# Fitting a nanobody to a glutathione transferase, step by step

A surface that mixes charged and greasy side chains poses a chemical problem: a binder must cover the hydrophobic patches without stranding charges away from water. This site on a glutathione transferase from Plakobranchidae is such a surface, with aspartates, methionines and phenylalanines lying close together across loops and helices.

Target sequence: MPSYKLFYFDVRGRAEIARLIFTYAGKKFEDNRVGREDWPALKPNTPFGQMPVLEVDGEKIGQSVAIANYLAREFGLYGKTNMEGCRIDQVVCLVQDLISAFIKAMFEKDEAKKAELTKANNEEVIPRFFGFFESLLKKNGTGFFVGKDVTLADLFVYDVTWNMVKASPTALDSFPLLKANHNRIASVPQIKAYVDARKPTDM

Starting nanobody sequence: QLQLVESGGGLVQAGGSMRLSCAASGSVSRLLMGWHRQAPGKQRELVAAIDVMAIEYDDSVKGRFTISRDNTKNTVYLQMNSLKVEDTAVYYCARIALGYFGPPYWGQGTQVTVSS

This is the structural model for those sequences.
Amino acid sequence: MPSYKLFYFDVRGRAEIARLIFTYAGKKFEDNRVGREDWPALKPNTPFGQMPVLEVDGEKIGQSVAIANYLAREFGLYGKTNMEGCRIDQVVCLVQDLISAFIKAMFEKDEAKKAELTKANNEEVIPRFFGFFESLLKKNGTGFFVGKDVTLADLFVYDVTWNMVKASPTALDSFPLLKANHNRIASVPQIKAYVDARKPTDM
Amino acid sequence: QLQLVESGGGLVQAGGSMRLSCAASGSVSRLLMGWHRQAPGKQRELVAAIDVMAIEYDDSVKGRFTISRDNTKNTVYLQMNSLKVEDTAVYYCARIALGYFGPPYWGQGTQVTVSS
Repeated sequence: MPSYKLFYFDVRGRAEIARLIFTYAGKKFEDNRVGREDWPALKPNTPFGQMPVLEVDGEKIGQSVAIANYLAREFGLYGKTNMEGCRIDQVVCLVQDLISAFIKAMFEKDEAKKAELTKANNEEVIPRFFGFFESLLKKNGTGFFVGKDVTLADLFVYDVTWNMVKASPTALDSFPLLKANHNRIASVPQIKAYVDARKPTDM
Repeated sequence: QLQLVESGGGLVQAGGSMRLSCAASGSVSRLLMGWHRQAPGKQRELVAAIDVMAIEYDDSVKGRFTISRDNTKNTVYLQMNSLKVEDTAVYYCARIALGYFGPPYWGQGTQVTVSS
């Protein structure tokens, strides 16, 4: 087995998908939680001046989606065909679009505009994207986003929706296939054990 | 469930300094925390934010205000130096909203008045 070392801040953030992939696959890795005060000294040694970074037998990989794709391919979570890989990529891209909308509102400095963006996210963006996820699950018809087993797509959607479900247990009630998919991932024994044990973070 | 109590406000002359404290009922070490202010007749605005990744300041206070946190005391601070009359406001400690939840959790606020 390669040596895996993950570097990120002590939050879920953009590293959590990698942690979920390792956890689901039952693969060991070193989960390095870098303090904000220690980051400036580490930054020059990273590929792109950013975290997360995954180190595989000494080789450093940046960009959270590239890291996730690398691990998914290594652990058999990237589908069985090029088309299935493409369909997984579609879901991952939709997840990134949803995250971008949240980030835009979160970092808006004008509180009135932030309130407008937050309202639009809650009333328009979230229902639209959850509708996309529901439609993809219906089209695939297996309870998984792609194929008949868990892939990166299921783990990414679980990760991005986790905060919303935690904050509002009824958040998925209008999306029964998405709700069933979320609960299926949440019930995977190693995922449940990990999530129950991790400390709460906002991001 | 998290409770936030601000203290340290009061009257200060322009050019002076003041330190605000926000005592939390639980750990804030992994939370997105901030200070906001609301001047009379104006909307509430973000002044400073801190999380495990970064510290951010509004341009109007950059170089004069410093946000920090003491995780052993569950306390967030705002050190305000070179105070100006336009810094007069009620200052609120907050757990900052993530862009898709309701409004952030606020403390009760503490008045800062800067006299000329």

Every structure and outcome here was computed, and none was tested at the bench. Residues are numbered sequentially along each chain, without an antibody numbering scheme. Each step made substitutions in the parent sequence, meaning the best nanobody so far, and was compared with it. CDR1, CDR2 and CDR3 are the nanobody's binding loops.

## Step 1: L31→H

Histidine replaced L31, a CDR1 residue that rested against target D202. The substitution was flagged as probably binding more loosely than the parent sequence in the prediction, and was dropped. No reliable bound structure emerged, so the cause remained unclear.

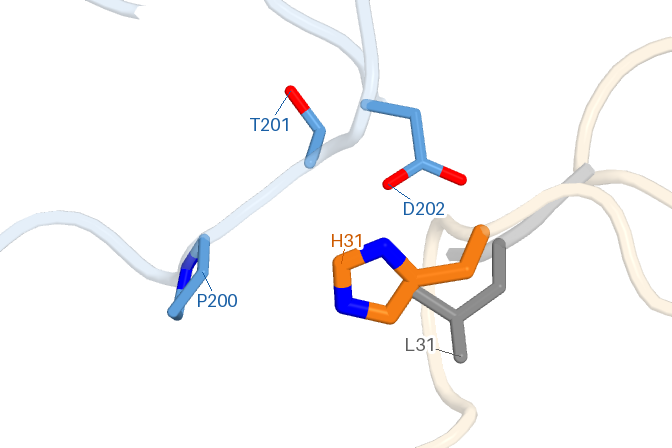
L31→H beside target P200, T201 and D202, with the old side chain gray, the new one orange and target residues blue. Dashes in these pictures mark polar contacts in a single prediction; a bond that most other predictions lack is treated as absent in the text.

## Step 2: R95→Q

In CDR3, R95 formed a salt bridge with target D202. Once glutamine was in its place, predicted affinity was essentially unchanged, and the parent sequence stayed. Q95 hydrogen-bonded to the same aspartate, suggesting that a neutral donor could stand in for the charge here.

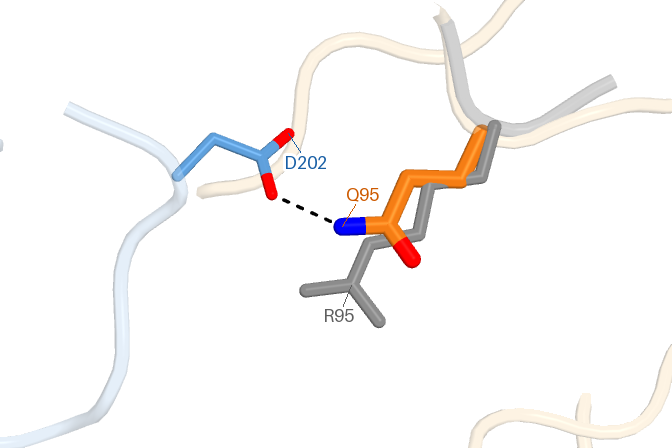
R95→Q beside target D202.

## Step 3: L31→K and F101→T

Lysine replaced L31 next to target D202, while threonine replaced F101, whose ring lay against target N163, M164 and A167. The predicted effect on binding was negative, and neither substitution was kept. Without a dependable model of the complex, the loss could not be traced to either position.

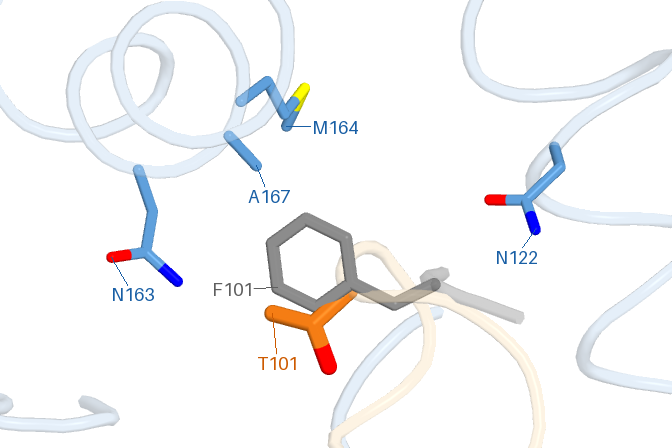
F101→T among target N122, N163, M164 and A167.

## Step 4: R30→H and I96→L

R30 in CDR1 made a salt bridge with target D10 and leaned on target K199 and T201, while I96 in CDR3 only grazed target K114. The histidine and leucine variant was predicted to be a probably looser binder and was set aside. Its placement was uncertain. Mostly neutral histidine may have forfeited the salt bridge, although the leucine could also have contributed.

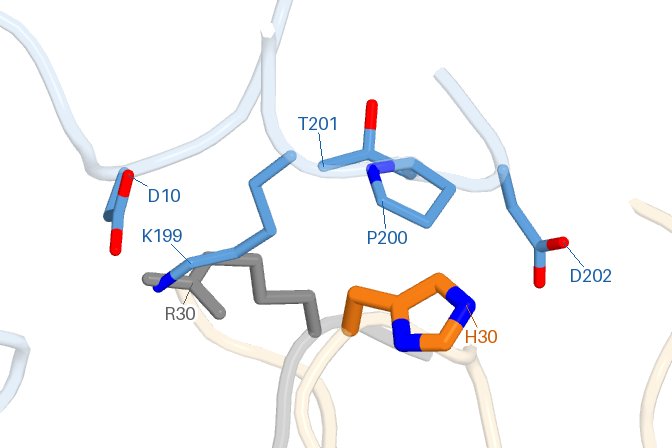
R30→H near target D10 and the loop from K199 to D202.

## Step 5: L32→F and Y100→F

Both positions became phenylalanine. L32 in CDR1 had touched target M106 and shared a backbone hydrogen bond with target D202. Y100 in CDR3 had nestled against target F102, N163 and M164, hydrogen-bonding to the asparagine. Once the pair was in the sequence, computed affinity was lower, so it was discarded. No trustworthy structure showed whether added bulk or the missing hydroxyl mattered.

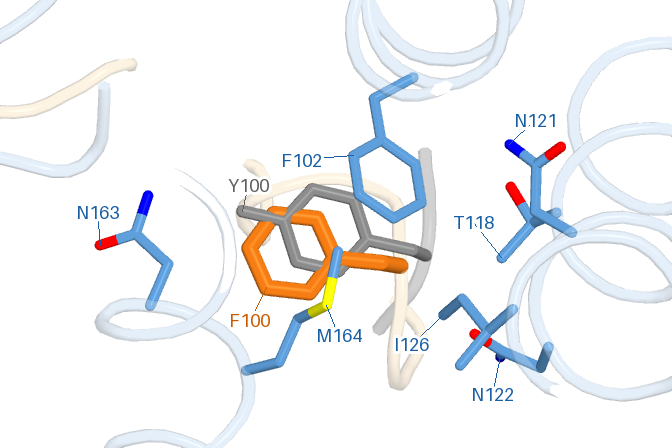
Y100→F with surrounding target residues, including F102, N163 and M164.

## Step 6: R30→K and A54→L

Lysine replaced R30, the partner of target D10, and leucine replaced A54, a CDR2 residue that brushed target R36. The modelled effect on binding was roughly neutral, leaving the parent sequence in place. Preserving the positive charge may have sufficed at position 30, but the binding geometry was too uncertain to confirm this.

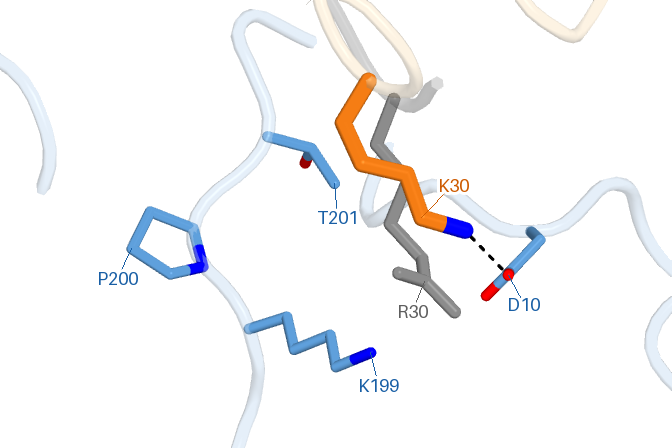
R30→K near target D10, K199, P200 and T201.

## Step 7: V52→P

V52 in CDR2, which sat against target V11, became proline. The prediction flagged this variant as probably tighter, and it became the parent sequence. P52 kept the contact, and neighbouring binder residue M53 now reached target V11 too. Proline restricts backbone motion, so it may have held the loop in a shape suited to this hydrophobic patch.

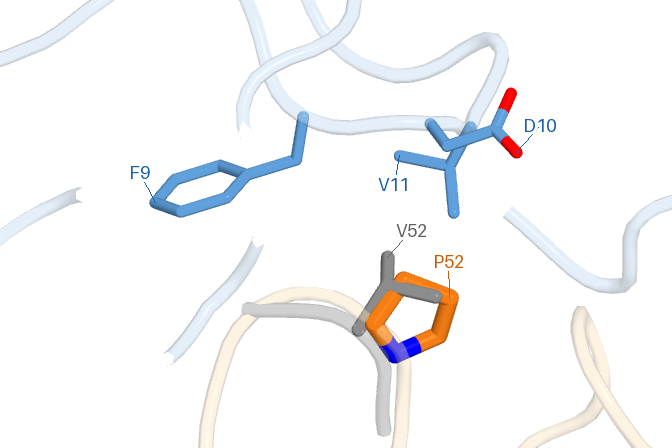
V52→P beside target F9, D10 and V11.

## Step 8: L32→F and P52→V

Phenylalanine replaced L32, which contacted target M106 and D202, while P52, against target V11, reverted to valine. With both in the sequence, expected affinity was far lower, and the pair was rejected. The complex could not be modelled reliably. Undoing the proline presumably cost something, and the size of the drop hinted that position 32 also accommodated a ring poorly.

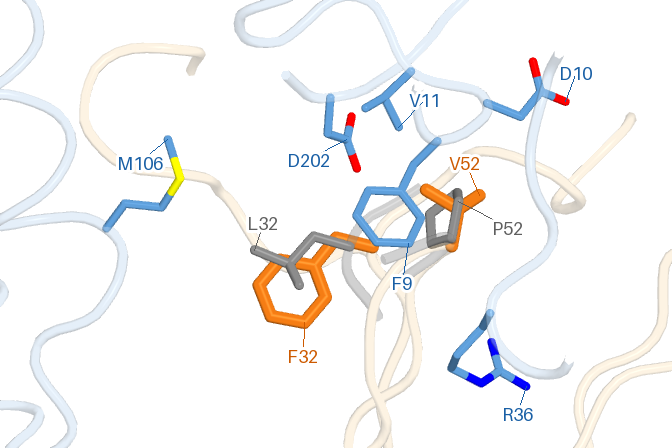
P52→V and L32→F with target F9, D10, V11, R36, M106 and D202.

## Step 9: L31→R and D51→S

Arginine replaced L31 beside target D202, and serine replaced D51 in CDR2, which by now lay against target M203. The predicted effect on binding was positive, and both were carried forward.

R31 preserved the packing against target D202 and added a salt bridge to it, while S51 made a backbone hydrogen bond with target R36. Better charge pairing near an acidic loop was a plausible explanation, though this step alone could not divide the credit.

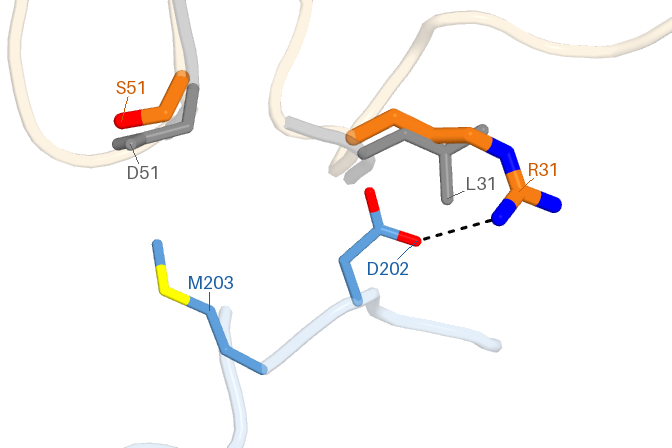
D51→S and L31→R near target D202 and M203.

## Step 10: P52→W

Tryptophan replaced the compact P52 at target V11. This variant was flagged in the computation as probably far looser than the parent sequence, so proline stayed. W52 spread across target F9, V11, D202 and M203, but binder M53 lost its contact with target M203. The large ring may have crowded its neighbour while sacrificing proline's rigidity. Touching more of a target need not mean fitting it better.

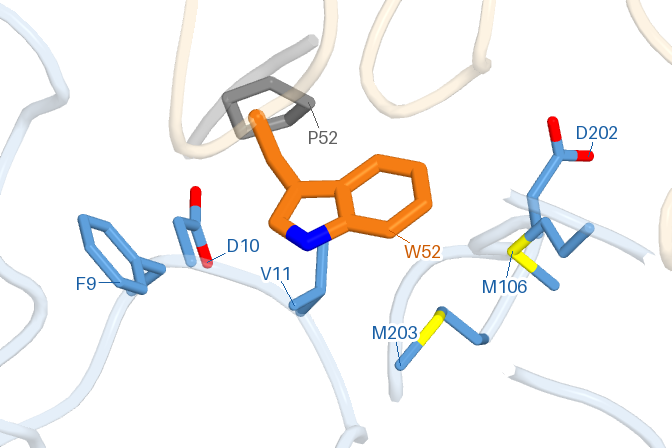
P52→W among target F9, D10, V11, M106, D202 and M203.

## Step 11: I55→R

I55 in CDR2 lay along target R36. Once arginine occupied the position, predicted affinity fell steeply, and the substitution was dropped. No dependable structure was obtained, but repulsion between the arginines was a reasonable suspect. Isoleucine can rest against an arginine's hydrocarbon stem without that penalty.

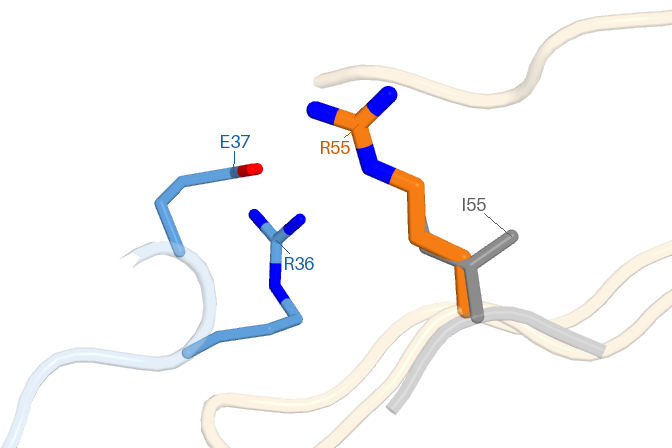
I55→R beside target R36 and E37.

## Step 12: Y100→F

This substitution removed only the hydroxyl of Y100, the residue that contacted target F102, N163 and M164 and hydrogen-bonded to N163. Its computed effect on binding was about neutral, and tyrosine was retained. F100 kept the packing without the hydrogen bond, suggesting that the ring did most of the work. That pointed toward L32→F as the liability in step 5, although the parent sequence had since changed.

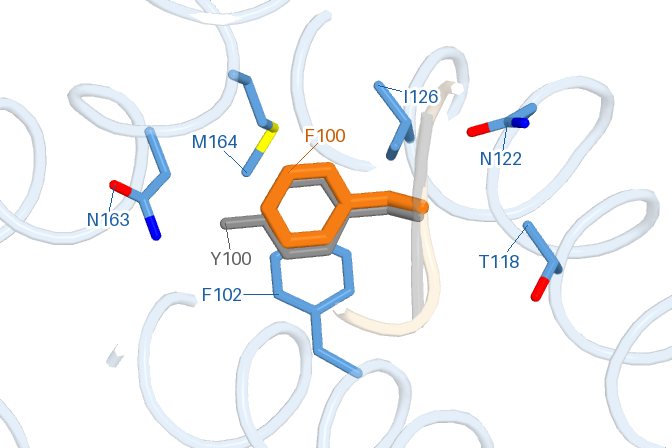
Y100→F among target F102, T118, N122, I126, N163 and M164.

## Step 13: I55→F and Y57→M

Phenylalanine replaced I55 against target R36, and methionine replaced Y57, a CDR2 residue with no consistent target contact. The pair was flagged with probably looser predicted binding and was not kept. F55 only skimmed target R36, and M57 found no lasting partner. Poorer packing at position 55 may explain the loss, but an indirect effect of M57 on the loop remained possible.

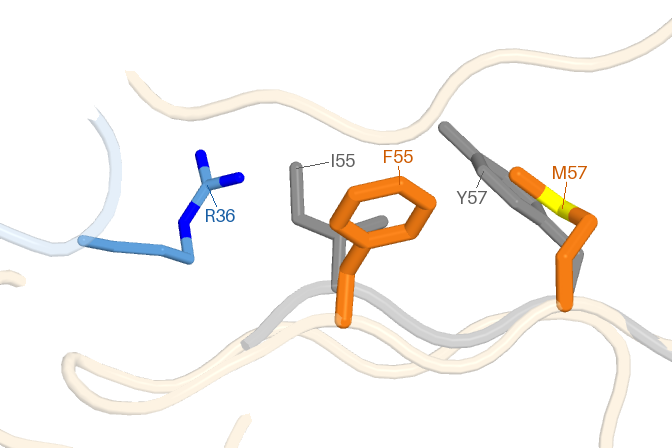
I55→F and Y57→M with target R36.

## Step 14: L98→E

L98 in CDR3 rested against target M106 and D202. Once glutamate was in the sequence, modelled affinity was higher, and this variant became the parent sequence.

E98 itself made only glancing contact with target K166 and D202, but its neighbours shifted. Binder A97 met target M106, and binder G99 traded a backbone hydrogen bond with target N121 for one with the backbone of target D202. Binder Y100 reached target I99, losing its contact with target F102 and its hydrogen bond to target N163. The benefit may have come from this resettling, since the glutamate's own contacts explained little.

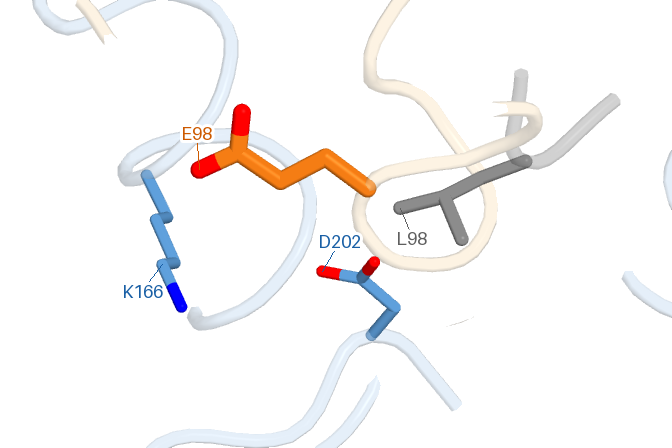
L98→E near target K166 and D202, with the old binder laid onto the new pose.

## Step 15: S29→T and A97→R

Threonine replaced S29, a CDR1 residue that scarcely reached target P200, and arginine replaced A97 against target M106. The predicted effect on binding was positive, and both joined the parent sequence.

T29 had no stable target contact, and R97 merely brushed target M106. However, binder E98 gained a salt bridge with target R12 and contact with target M106, while binder L32 reached target M203. Backbone hydrogen bonds from binder R30 and G99 to target D202 disappeared, as did the contact between binder Y100 and target I99. The gain therefore seemed indirect and could not be assigned to either substitution.

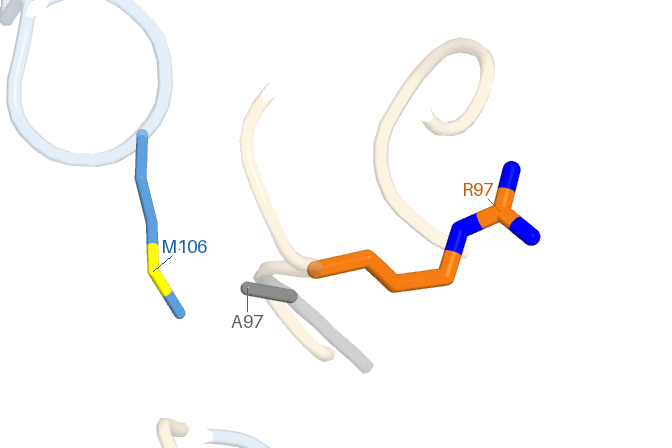
A97→R beside target M106.

## Step 16: F101→A

Alanine replaced F101 in CDR3, removing a ring that lay against target N163 and A167. The variant was flagged as probably tighter in the prediction and was carried forward.

A101 hardly reached target A167, but binder Y100 regained its packing and hydrogen bond with target N163. The backbone hydrogen bond of binder G99, which had been back at target N121, moved to target N122, and binder E98 lost its contacts with target R12 and N163. A smaller side chain may have let the loop settle more comfortably against the target's helices.

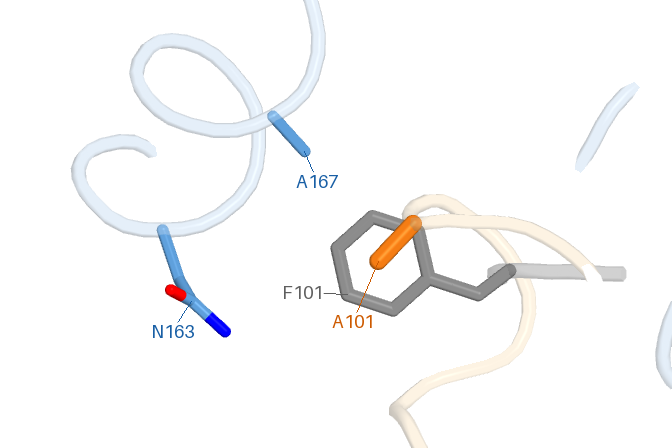
F101→A beside target N163 and A167.

## Step 17: R31→L

R31, which lay against target D202 and formed a salt bridge with it, reverted to leucine. Once leucine was back, expected affinity was far lower, so arginine stayed. L31 still touched the aspartate but could not pair with its charge. Binder G99 lost its hydrogen bond to target N122, and binder Y100 its packing against target N163. New contacts from binder L32 to target F107 and binder L46 to target K109 evidently did not compensate. This isolated change supported an important role for the arginine.

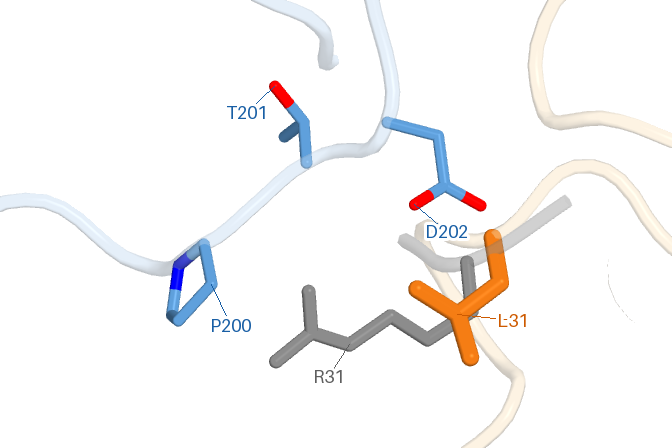
R31→L beside target P200, T201 and D202.

## Step 18: R31→I

Isoleucine replaced the same R31, the charged partner of target D202. The computed effect on binding was strongly negative, and the parent sequence stood. I31 kept the packing without the salt bridge, and binder G99 again lost its hydrogen bond to target N122. Similar results with differently shaped hydrophobic residues suggested that packing alone could not replace arginine's charge pairing.

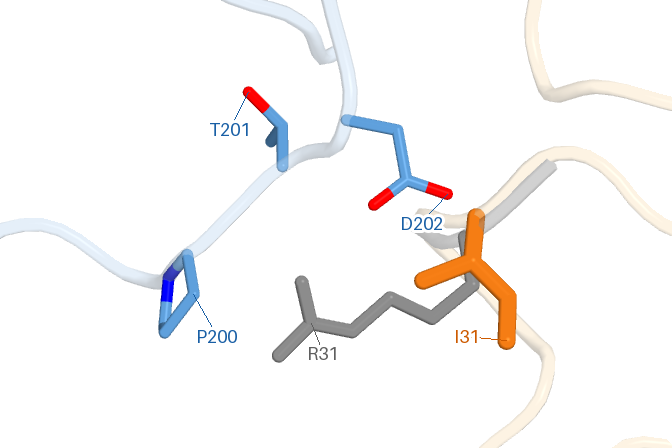
R31→I beside target P200, T201 and D202.

## The resulting design

The best design was the one from step 16, carrying S29→T, L31→R, D51→S, V52→P, A97→R, L98→E and F101→A. It was predicted to bind far better than the starting nanobody, with a confidently modelled interface.

Final sequence: QLQLVESGGGLVQAGGSMRLSCAASGSVTRRLMGWHRQAPGKQRELVAAISPMAIEYDDSVKGRFTISRDNTKNTVYLQMNSLKVEDTAVYYCARIREGYAGPPYWGQGTQVTVSS

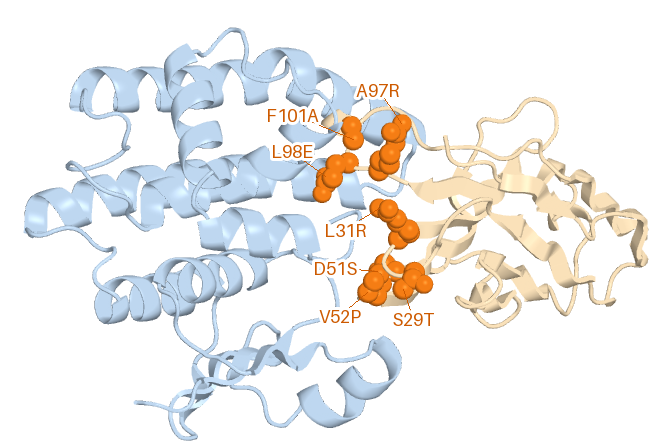
The whole final complex, with the target pale blue, the binder pale orange and side chains that differ from the start as orange spheres.

## What this target wants from a binder

The predictions favored positive partners for the target's loop aspartates, above all binder R31 at target D202. Histidine, leucine and isoleucine served less well there, and lysine was tried only in a pair that lost ground. Binder R30 paired with target D10, while binder R95, also at target D202, could give way to glutamine.

For packing, they favored moderately sized hydrophobic residues: binder L32 at target M106 and M203, binder P52 and M53 around target V11, and binder I55 along target R36. In CDR3 they kept an aromatic ring at position 100 against target F102, N163 and M164, its hydroxyl dispensable when tested. Glutamate at 98 and alanine at 101 were preferred, apparently for how the whole loop settled.

The predictions argued against tryptophan at binder position 52 and arginine at 55 and, less certainly because the substitutions came in pairs, against phenylalanine at 32 or 55.